# Nanobody mutations against an ATP synthase delta/epsilon subunit

The target is the ATP synthase F1 complex delta/epsilon subunit N-terminal domain-containing protein from Candidatus Purcelliella pentastirinorum.

Target sequence: MLNLNIFGFENNFSFNNILKIYVMSFYGELCIYPNHSPLLVYVKSGIVLYDNKKQFFISKSLLEIKKNIVTVFTDIIKYDFNINIFSIKFFCK

Starting nanobody, numbered sequentially rather than by an antibody scheme: QVQLVESGGALVQPGGSLRLSCAASGFTSSTYMLRWYRQAPGKEREWVAGMIVLLERISYEDSVKGRFTISRDDARNTVYLQMNSLKPEDTAVYYCNVLAGGQYWGQGTQVTVSS

The predicted pose of the binder on its target:
Amino acid sequence: MLNLNIFGFENNFSFNNILKIYVMSFYGELCIYPNHSPLLVYVKSGIVLYDNKKQFFISKSLLEIKKNIVTVFTDIIKYDFNINIFSIKFFCK
Amino acid sequence: QVQLVESGGALVQPGGSLRLSCAASGFTSSTYMLRWYRQAPGKEREWVAGMIVLLERISYEDSVKGRFTISRDDARNTVYLQMNSLKPEDTAVYYCNVLAGGQYWGQGTQVTVSS
Repeated sequence: MLNLNIFGFENNFSFNNILKIYVMSFYGELCIYPNHSPLLVYVKSGIVLYDNKKQFFISKSLLEIKKNIVTVFTDIIKYDFNINIFSIKFFCK
Repeated sequence: QVQLVESGGALVQPGGSLRLSCAASGFTSSTYMLRWYRQAPGKEREWVAGMIVLLERISYEDSVKGRFTISRDDARNTVYLQMNSLKPEDTAVYYCNVLAGGQYWGQGTQVTVSS
């Protein structure tokens, strides 16, 4: 199971027991499952989705994966919106 | 274990300057976010300034923009908050905050701006 930290300047969120995470990195779409190798990557401004249900908007960010902990460092976090995630569900099965 | 110790808080007159320091120890990550918060008497703790280290991204709360500058010295593992043109409403306990796999707080340093 994954732990997700979304760290912003004014606020931060942490979630446990996550099965999968989607982000748009500068190298393309990234799906993160448990036991992913260590990674440090720049992430485009856009949506973070976990378990195909909860969406966050983040500004341009840094994402770190270490031992099933996924940490996003961003300045702006927004939520409470609904964007069509159909294509993401096909990518992140 | 991460420990943060703030220093540099003092009593100053309006229009004065202070530099706060936050010494970090036990820190093992090169990827982290630095934040300064403050808490005035009778108020909730509020964000003042932040820095995402490897993104070189810095931001300030609107009321301190142009007066406060966040910086760091990697050789000393120290974060600074340079505070200029201080006002009575800047009176607060100032806290250093680090996000790096977890959240860590210092004990705070008192800044008082008064005639």

All structures and binding effects here are computed predictions that only experiments could confirm.

## T31V/G50L

Binder Thr31 in CDR1 rests on target Leu62 and Phe73, while Gly50 in CDR2 grazes target Phe9. How do two greasier replacements fare?

Result: The candidate ranks lower than the start, which remains the working design. It has no reliable pose, but leucine may need more room than glycine leaves.

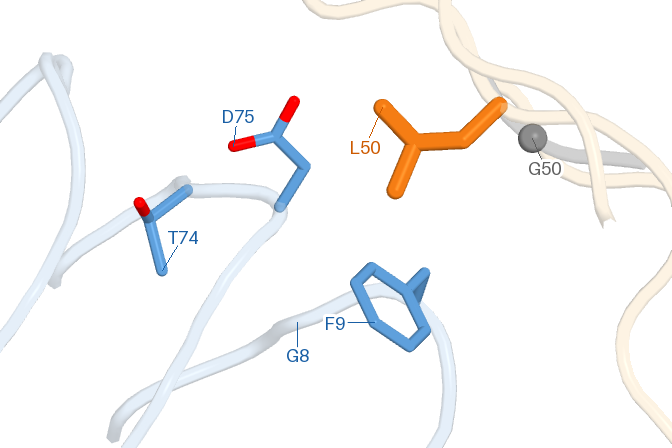
G50L near target Phe9 and Thr74, with the old side chain gray, the new orange and target residues blue. Throughout, dashed lines are the polar contacts of just the one model drawn; a bond that most other predictions lack is treated as absent in the text.

## Y32L/S59Y

Binder Tyr32 in CDR1 skims target Phe73, and Ser59 in CDR2 lies against target Phe9. What if one loses a ring and the other gains one?

Result: Predicted binding is far worse. With no dependable pose, contacts cannot show which mutation is responsible.

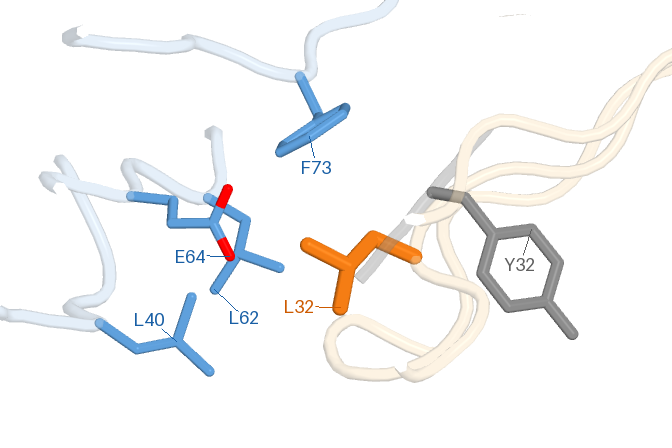
Y32L beside target Leu62, Glu64 and Phe73.

## R35H/I52V

Binder Arg35 in CDR1 touches target Phe9 and hydrogen-bonds to Asn12 and the Gly8 and Phe9 backbone. Ile52 in CDR2 contacts target Phe9, Phe73 and Thr74. Can both be shorter?

Result: This pair ranks far lower. Its placement is uncertain, though shortening both may weaken the hold around Phe9.

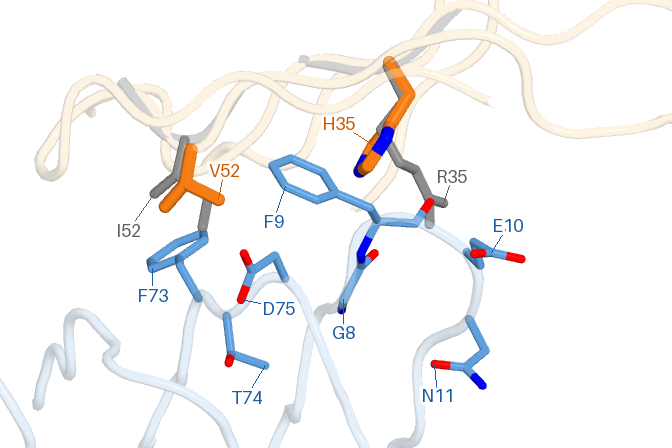
R35H/I52V laid onto the earlier pose, near target Gly8, Phe9 and Phe73.

## S59T/G101A

Binder Ser59 meets target Phe9, and Gly101 in CDR3 brushes target Asn5 and Phe7. What does adding a methyl group to each do?

Result: The candidate is predicted to bind worse. Thr59 adds no new partner and Ala101 has no stable contact. The loop may prefer glycine's flexibility.

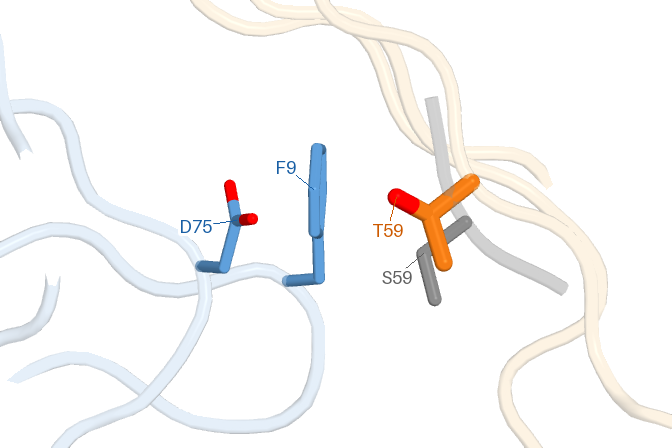
S59T beside target Phe9 and Asp75.

## R35D/L99F

Binder Arg35 bonds to the target's Gly8–Phe9 loop, and Leu99 in CDR3 leans on target Phe7. How do a reversed charge and an aromatic ring compare?

Result: The ranking is far lower, and no convincing pose emerges. An acid beside backbone carbonyls or an oversized ring could each be costly.

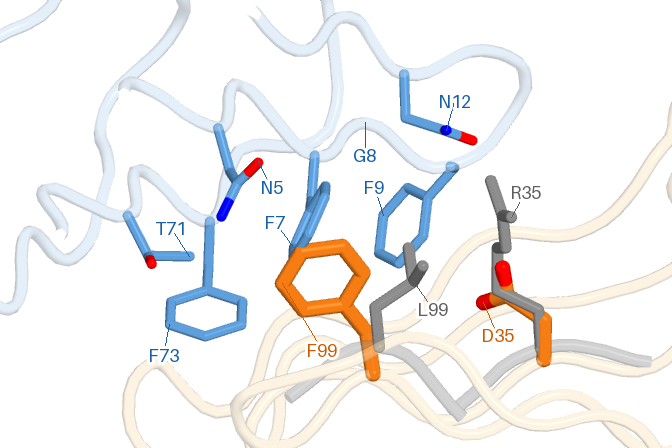
R35D/L99F laid onto the earlier pose, near target Phe7, Phe9 and Asn12.

## T31I/S59L

Binder Thr31 touches target Leu62 and Phe73, and Ser59 touches Phe9. Do larger hydrocarbon side chains suit these spots?

Result: The candidate ranks lower. Ile31 makes no lasting contact and Leu59 still reaches only Phe9, so the added bulk apparently buys little.

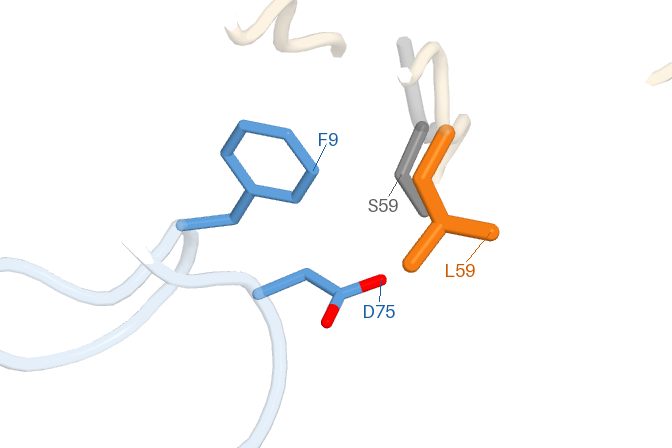
S59L beside target Phe9 and Asp75.

## R57Y/L99V

Binder Arg57 in CDR2 lies on target Phe9 and forms a salt bridge with Asp75, close to positively charged Lys60. Leu99 contacts target Phe7. What follows from a neutral ring and a shorter branch?

Result: Predicted binding is better, making this the working design. Tyr57 keeps Phe9 and hydrogen-bonds to Asp75, plausibly avoiding repulsion from Lys60. Val99 touches both Phe7 and Phe73, and binder Ser59 gains a bond to Asp75. Either mutation could contribute.

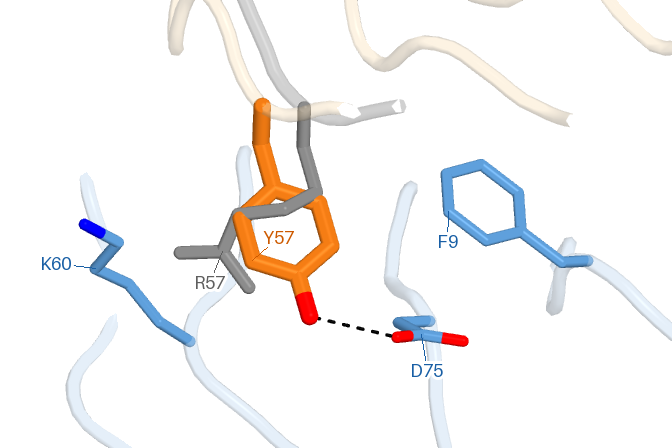
R57Y among target Phe9, Lys60 and Asp75.

## Y32N/L55I

Binder Tyr32 now contacts target Leu40, Leu62 and Phe73 and hydrogen-bonds to Glu64. Leu55 in CDR2 spans target Tyr42, Lys60 and Ser61. How much do their shapes matter?

Result: The candidate ranks about level, so the working design stays. Asn32 retains only Phe73, and Ile55 only Tyr42. The contacts do not explain why these losses cost so little.

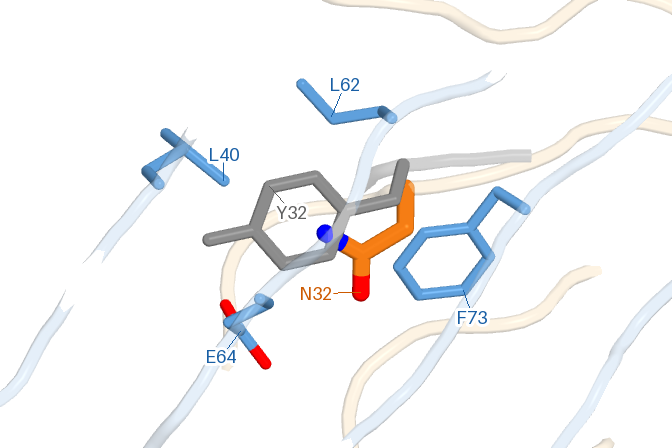
Y32N near target Leu40, Leu62, Glu64 and Phe73.

## S59R/V99A

Binder Ser59 touches target Phe9 and hydrogen-bonds to Asp75, while Val99 meets target Phe7 and Phe73. What happens with a long cation and a smaller side chain?

Result: This candidate ranks higher and becomes the working design. Arg59 keeps Phe9 and forms salt bridges with target Glu10 and Asp75, which probably outweigh Ala99 retaining only Phe7. Binder Thr31 takes over the Glu64 bond from Tyr32.

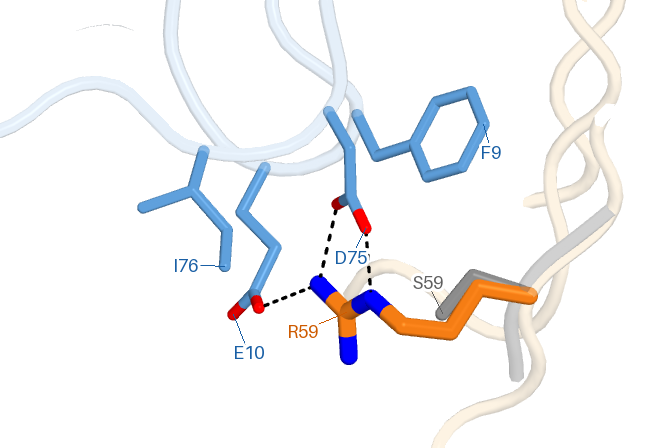
S59R among target Phe9, Glu10 and Asp75.

## Y57K/R59S

Binder Tyr57 hydrogen-bonds to target Asp75, Arg59 pairs with both Glu10 and Asp75, and each touches Phe9. Can the positive charge move to position 57?

Result: The move is predicted to bind worse. Lys57 pairs with Asp75, but neither new residue reaches Glu10. Charge seems better placed at 59, between the two acids.

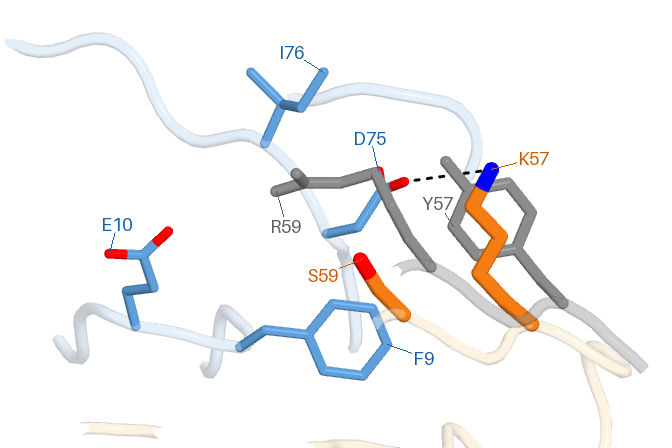
Y57K/R59S beside target Phe9, Glu10 and Asp75.

## L54V/G102P

Binder Leu54 in CDR2 rests on target Leu62, and Gly102 in CDR3 grazes target Phe7. How do valine and a rigid proline perform?

Result: They rank lower. Val54 still meets Leu62, while Pro102 has no persistent contact. Proline may constrain CDR3 unfavorably, though its effect is not isolated.

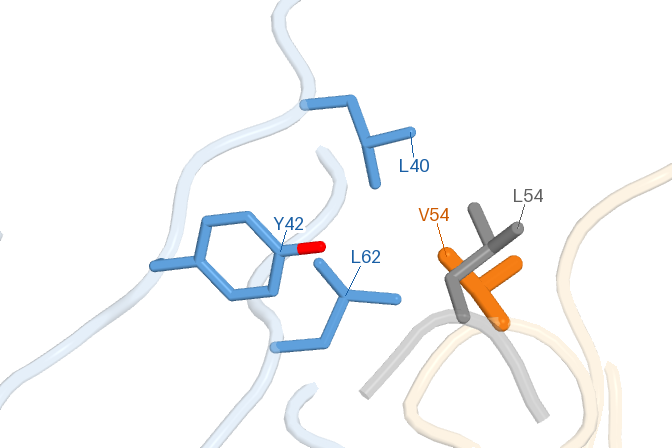
L54V near target Tyr42 and Leu62.

## T31V/Y32I

Binder Thr31 touches target Leu40 and hydrogen-bonds to Glu64, while Tyr32 skims Phe73. What if both lose their hydroxyl groups?

Result: Binding is predicted to be worse. Ile32 settles on Phe73, but Val31 holds no steady contact, probably leaving Glu64 without a polar partner. The binder's Tyr57–Asp75 and Arg59–Glu10 links also disappear.

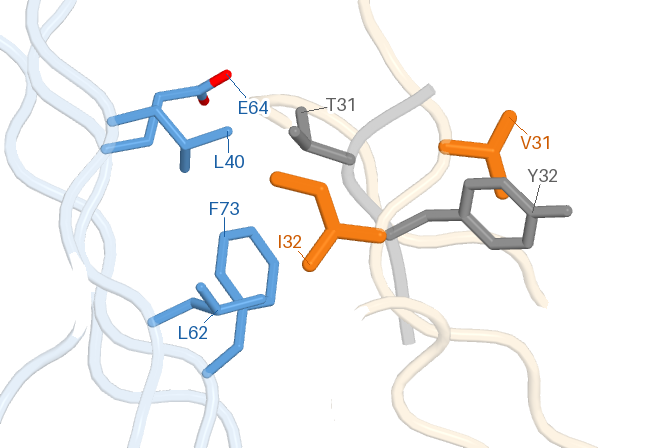
T31V/Y32I near target Leu40, Glu64 and Phe73.

## I52H/Q103K

Binder Ile52 sits against target Phe9, Phe73 and Thr74, and Gln103 in CDR3 against Phe7. Is there a place for a polar ring and another charge?

Result: The candidate ranks far lower. Both keep their neighbors, and His52 adds a bond to the Thr74 backbone, but binder Thr31 and Tyr57 lose their hydrogen bonds. Burying histidine among aromatic rings may be costly.

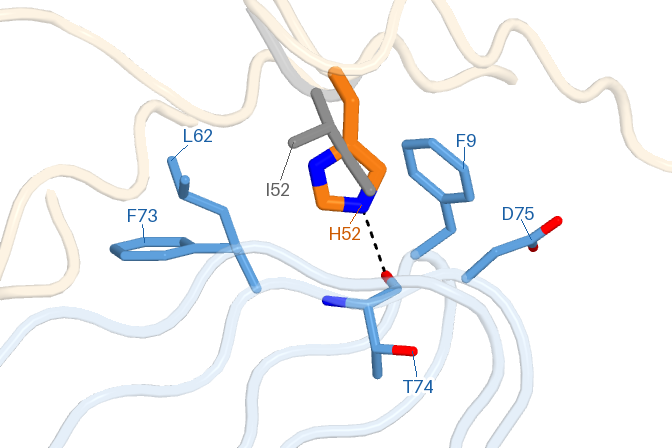
I52H among target Phe9, Phe73 and Thr74.

## Y32R/R35L

Binder Tyr32 only brushes target Phe73. Arg35 touches target Phe9 and hydrogen-bonds to Asn12 and the Gly8 backbone. What if CDR1 carries its arginine at 32 instead?

Result: The pair is predicted to bind better and is the new working design. Arg32 lies across Leu40, Leu62 and Phe73 and forms a salt bridge with Glu64, apparently suiting a greasy patch with an acidic edge. Leu35 gives up the hydrogen bonds but keeps Phe9, which it may suit better than histidine or aspartate.

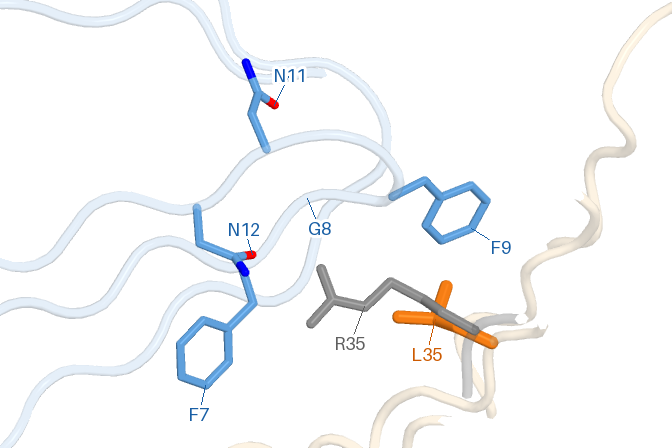
R35L near target Gly8, Phe9 and Asn12.

## G50L/G101N

Binder Gly50 grazes target Phe9, and Gly101 lightly touches target Asn5, Phe7, Thr71 and Phe73. Can side chains make use of these near contacts?

Result: The ranking falls far lower, with no trustworthy pose. As with earlier replacements at both positions, space or backbone freedom may be lacking.

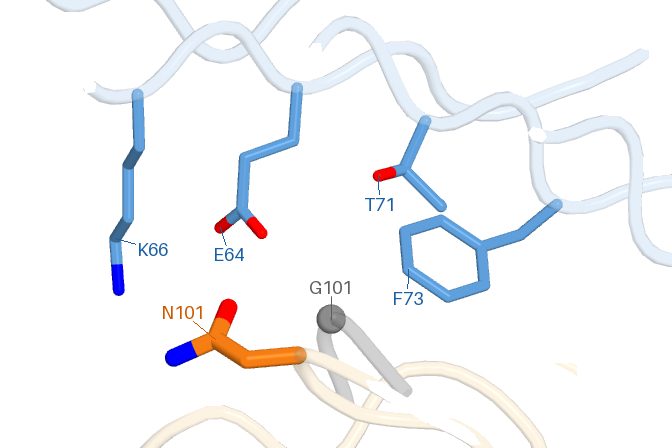
G101N laid onto the earlier pose, near target Thr71 and Phe73.

## L55M/Y57P

Binder Leu55 covers target Tyr42, Lys60 and Ser61, while Tyr57 contacts Phe9 and bonds to Asp75. What do methionine and proline bring to CDR2?

Result: Predicted binding is worse. Met55 adds Leu62, but Pro57 loses Asp75 and scarcely reaches Phe9, the likelier cause.

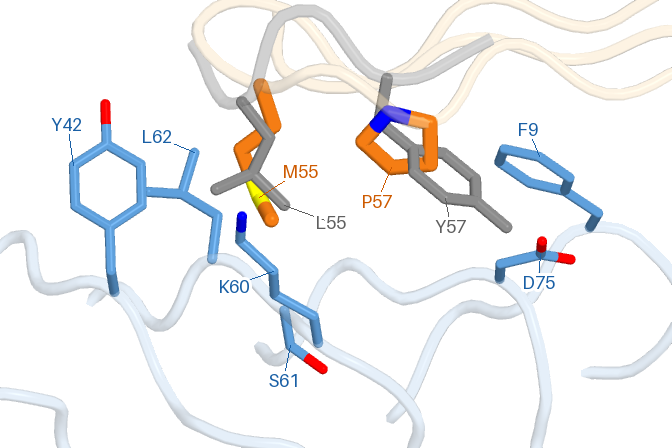
L55M/Y57P near target Phe9, Tyr42, Leu62 and Asp75.

## L54S/G102Y

Binder Leu54 touches target Leu62 and bonds to Tyr42 through its own backbone, and Gly102 skims target Phe7. What comes of shrinking one and enlarging the other?

Result: The ranking is essentially unchanged, and the working design is kept. Ser54 trades Leu62 for Tyr42 packing and preserves the backbone bond, which needs no particular side chain. Tyr102 still only skims Phe7.

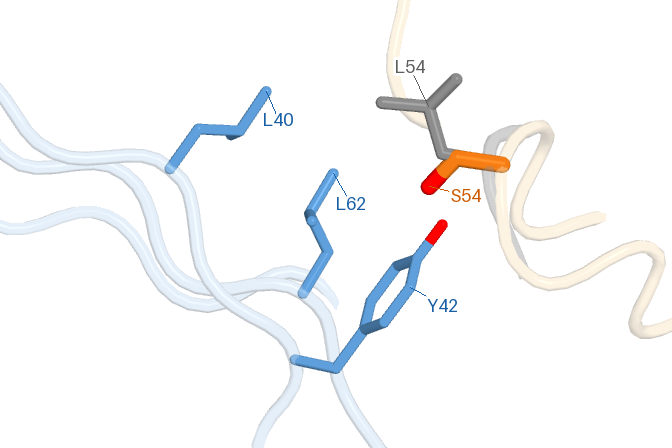
L54S near target Tyr42 and Leu62.

## What this target wants

The best design carries Y32R/R35L/R57Y/S59R/L99A and ranks far higher than the start, with a confidently predicted interface.

Final sequence: QVQLVESGGALVQPGGSLRLSCAASGFTSSTRMLLWYRQAPGKEREWVAGMIVLLEYIRYEDSVKGRFTISRDDARNTVYLQMNSLKPEDTAVYYCNVAAGGQYWGQGTQVTVSS

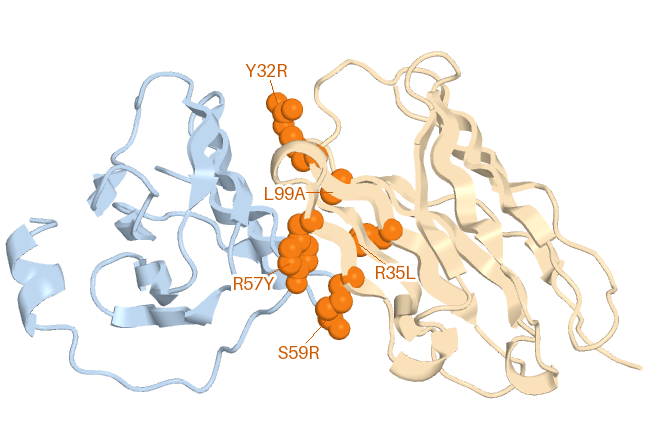
The final complex, target pale blue and binder pale orange, with side chains changed from the start as orange spheres.

Mutations always came in pairs, so individual preferences are inferred. The predictions favor surrounding target Phe9 with binder Met33, Leu35, Trp47, Ile52, Tyr57 and Arg59, with Met33 also covering Phe7 and Phe73. They favor arginines that reach target acids, 32 for Glu64 and 59 for Glu10 and Asp75, plus a neutral hydrogen-bonding ring at 57, near target Lys60. Binder positions 54 and 55, facing target Tyr42, appear more forgiving.

The predictions also favor a small residue at binder 99, threonine at 31, and glycine at 50 and 101. They argue against histidine or aspartate at 35, valine or histidine at 52, proline at 57 or 102, and uncharged bulk at 59.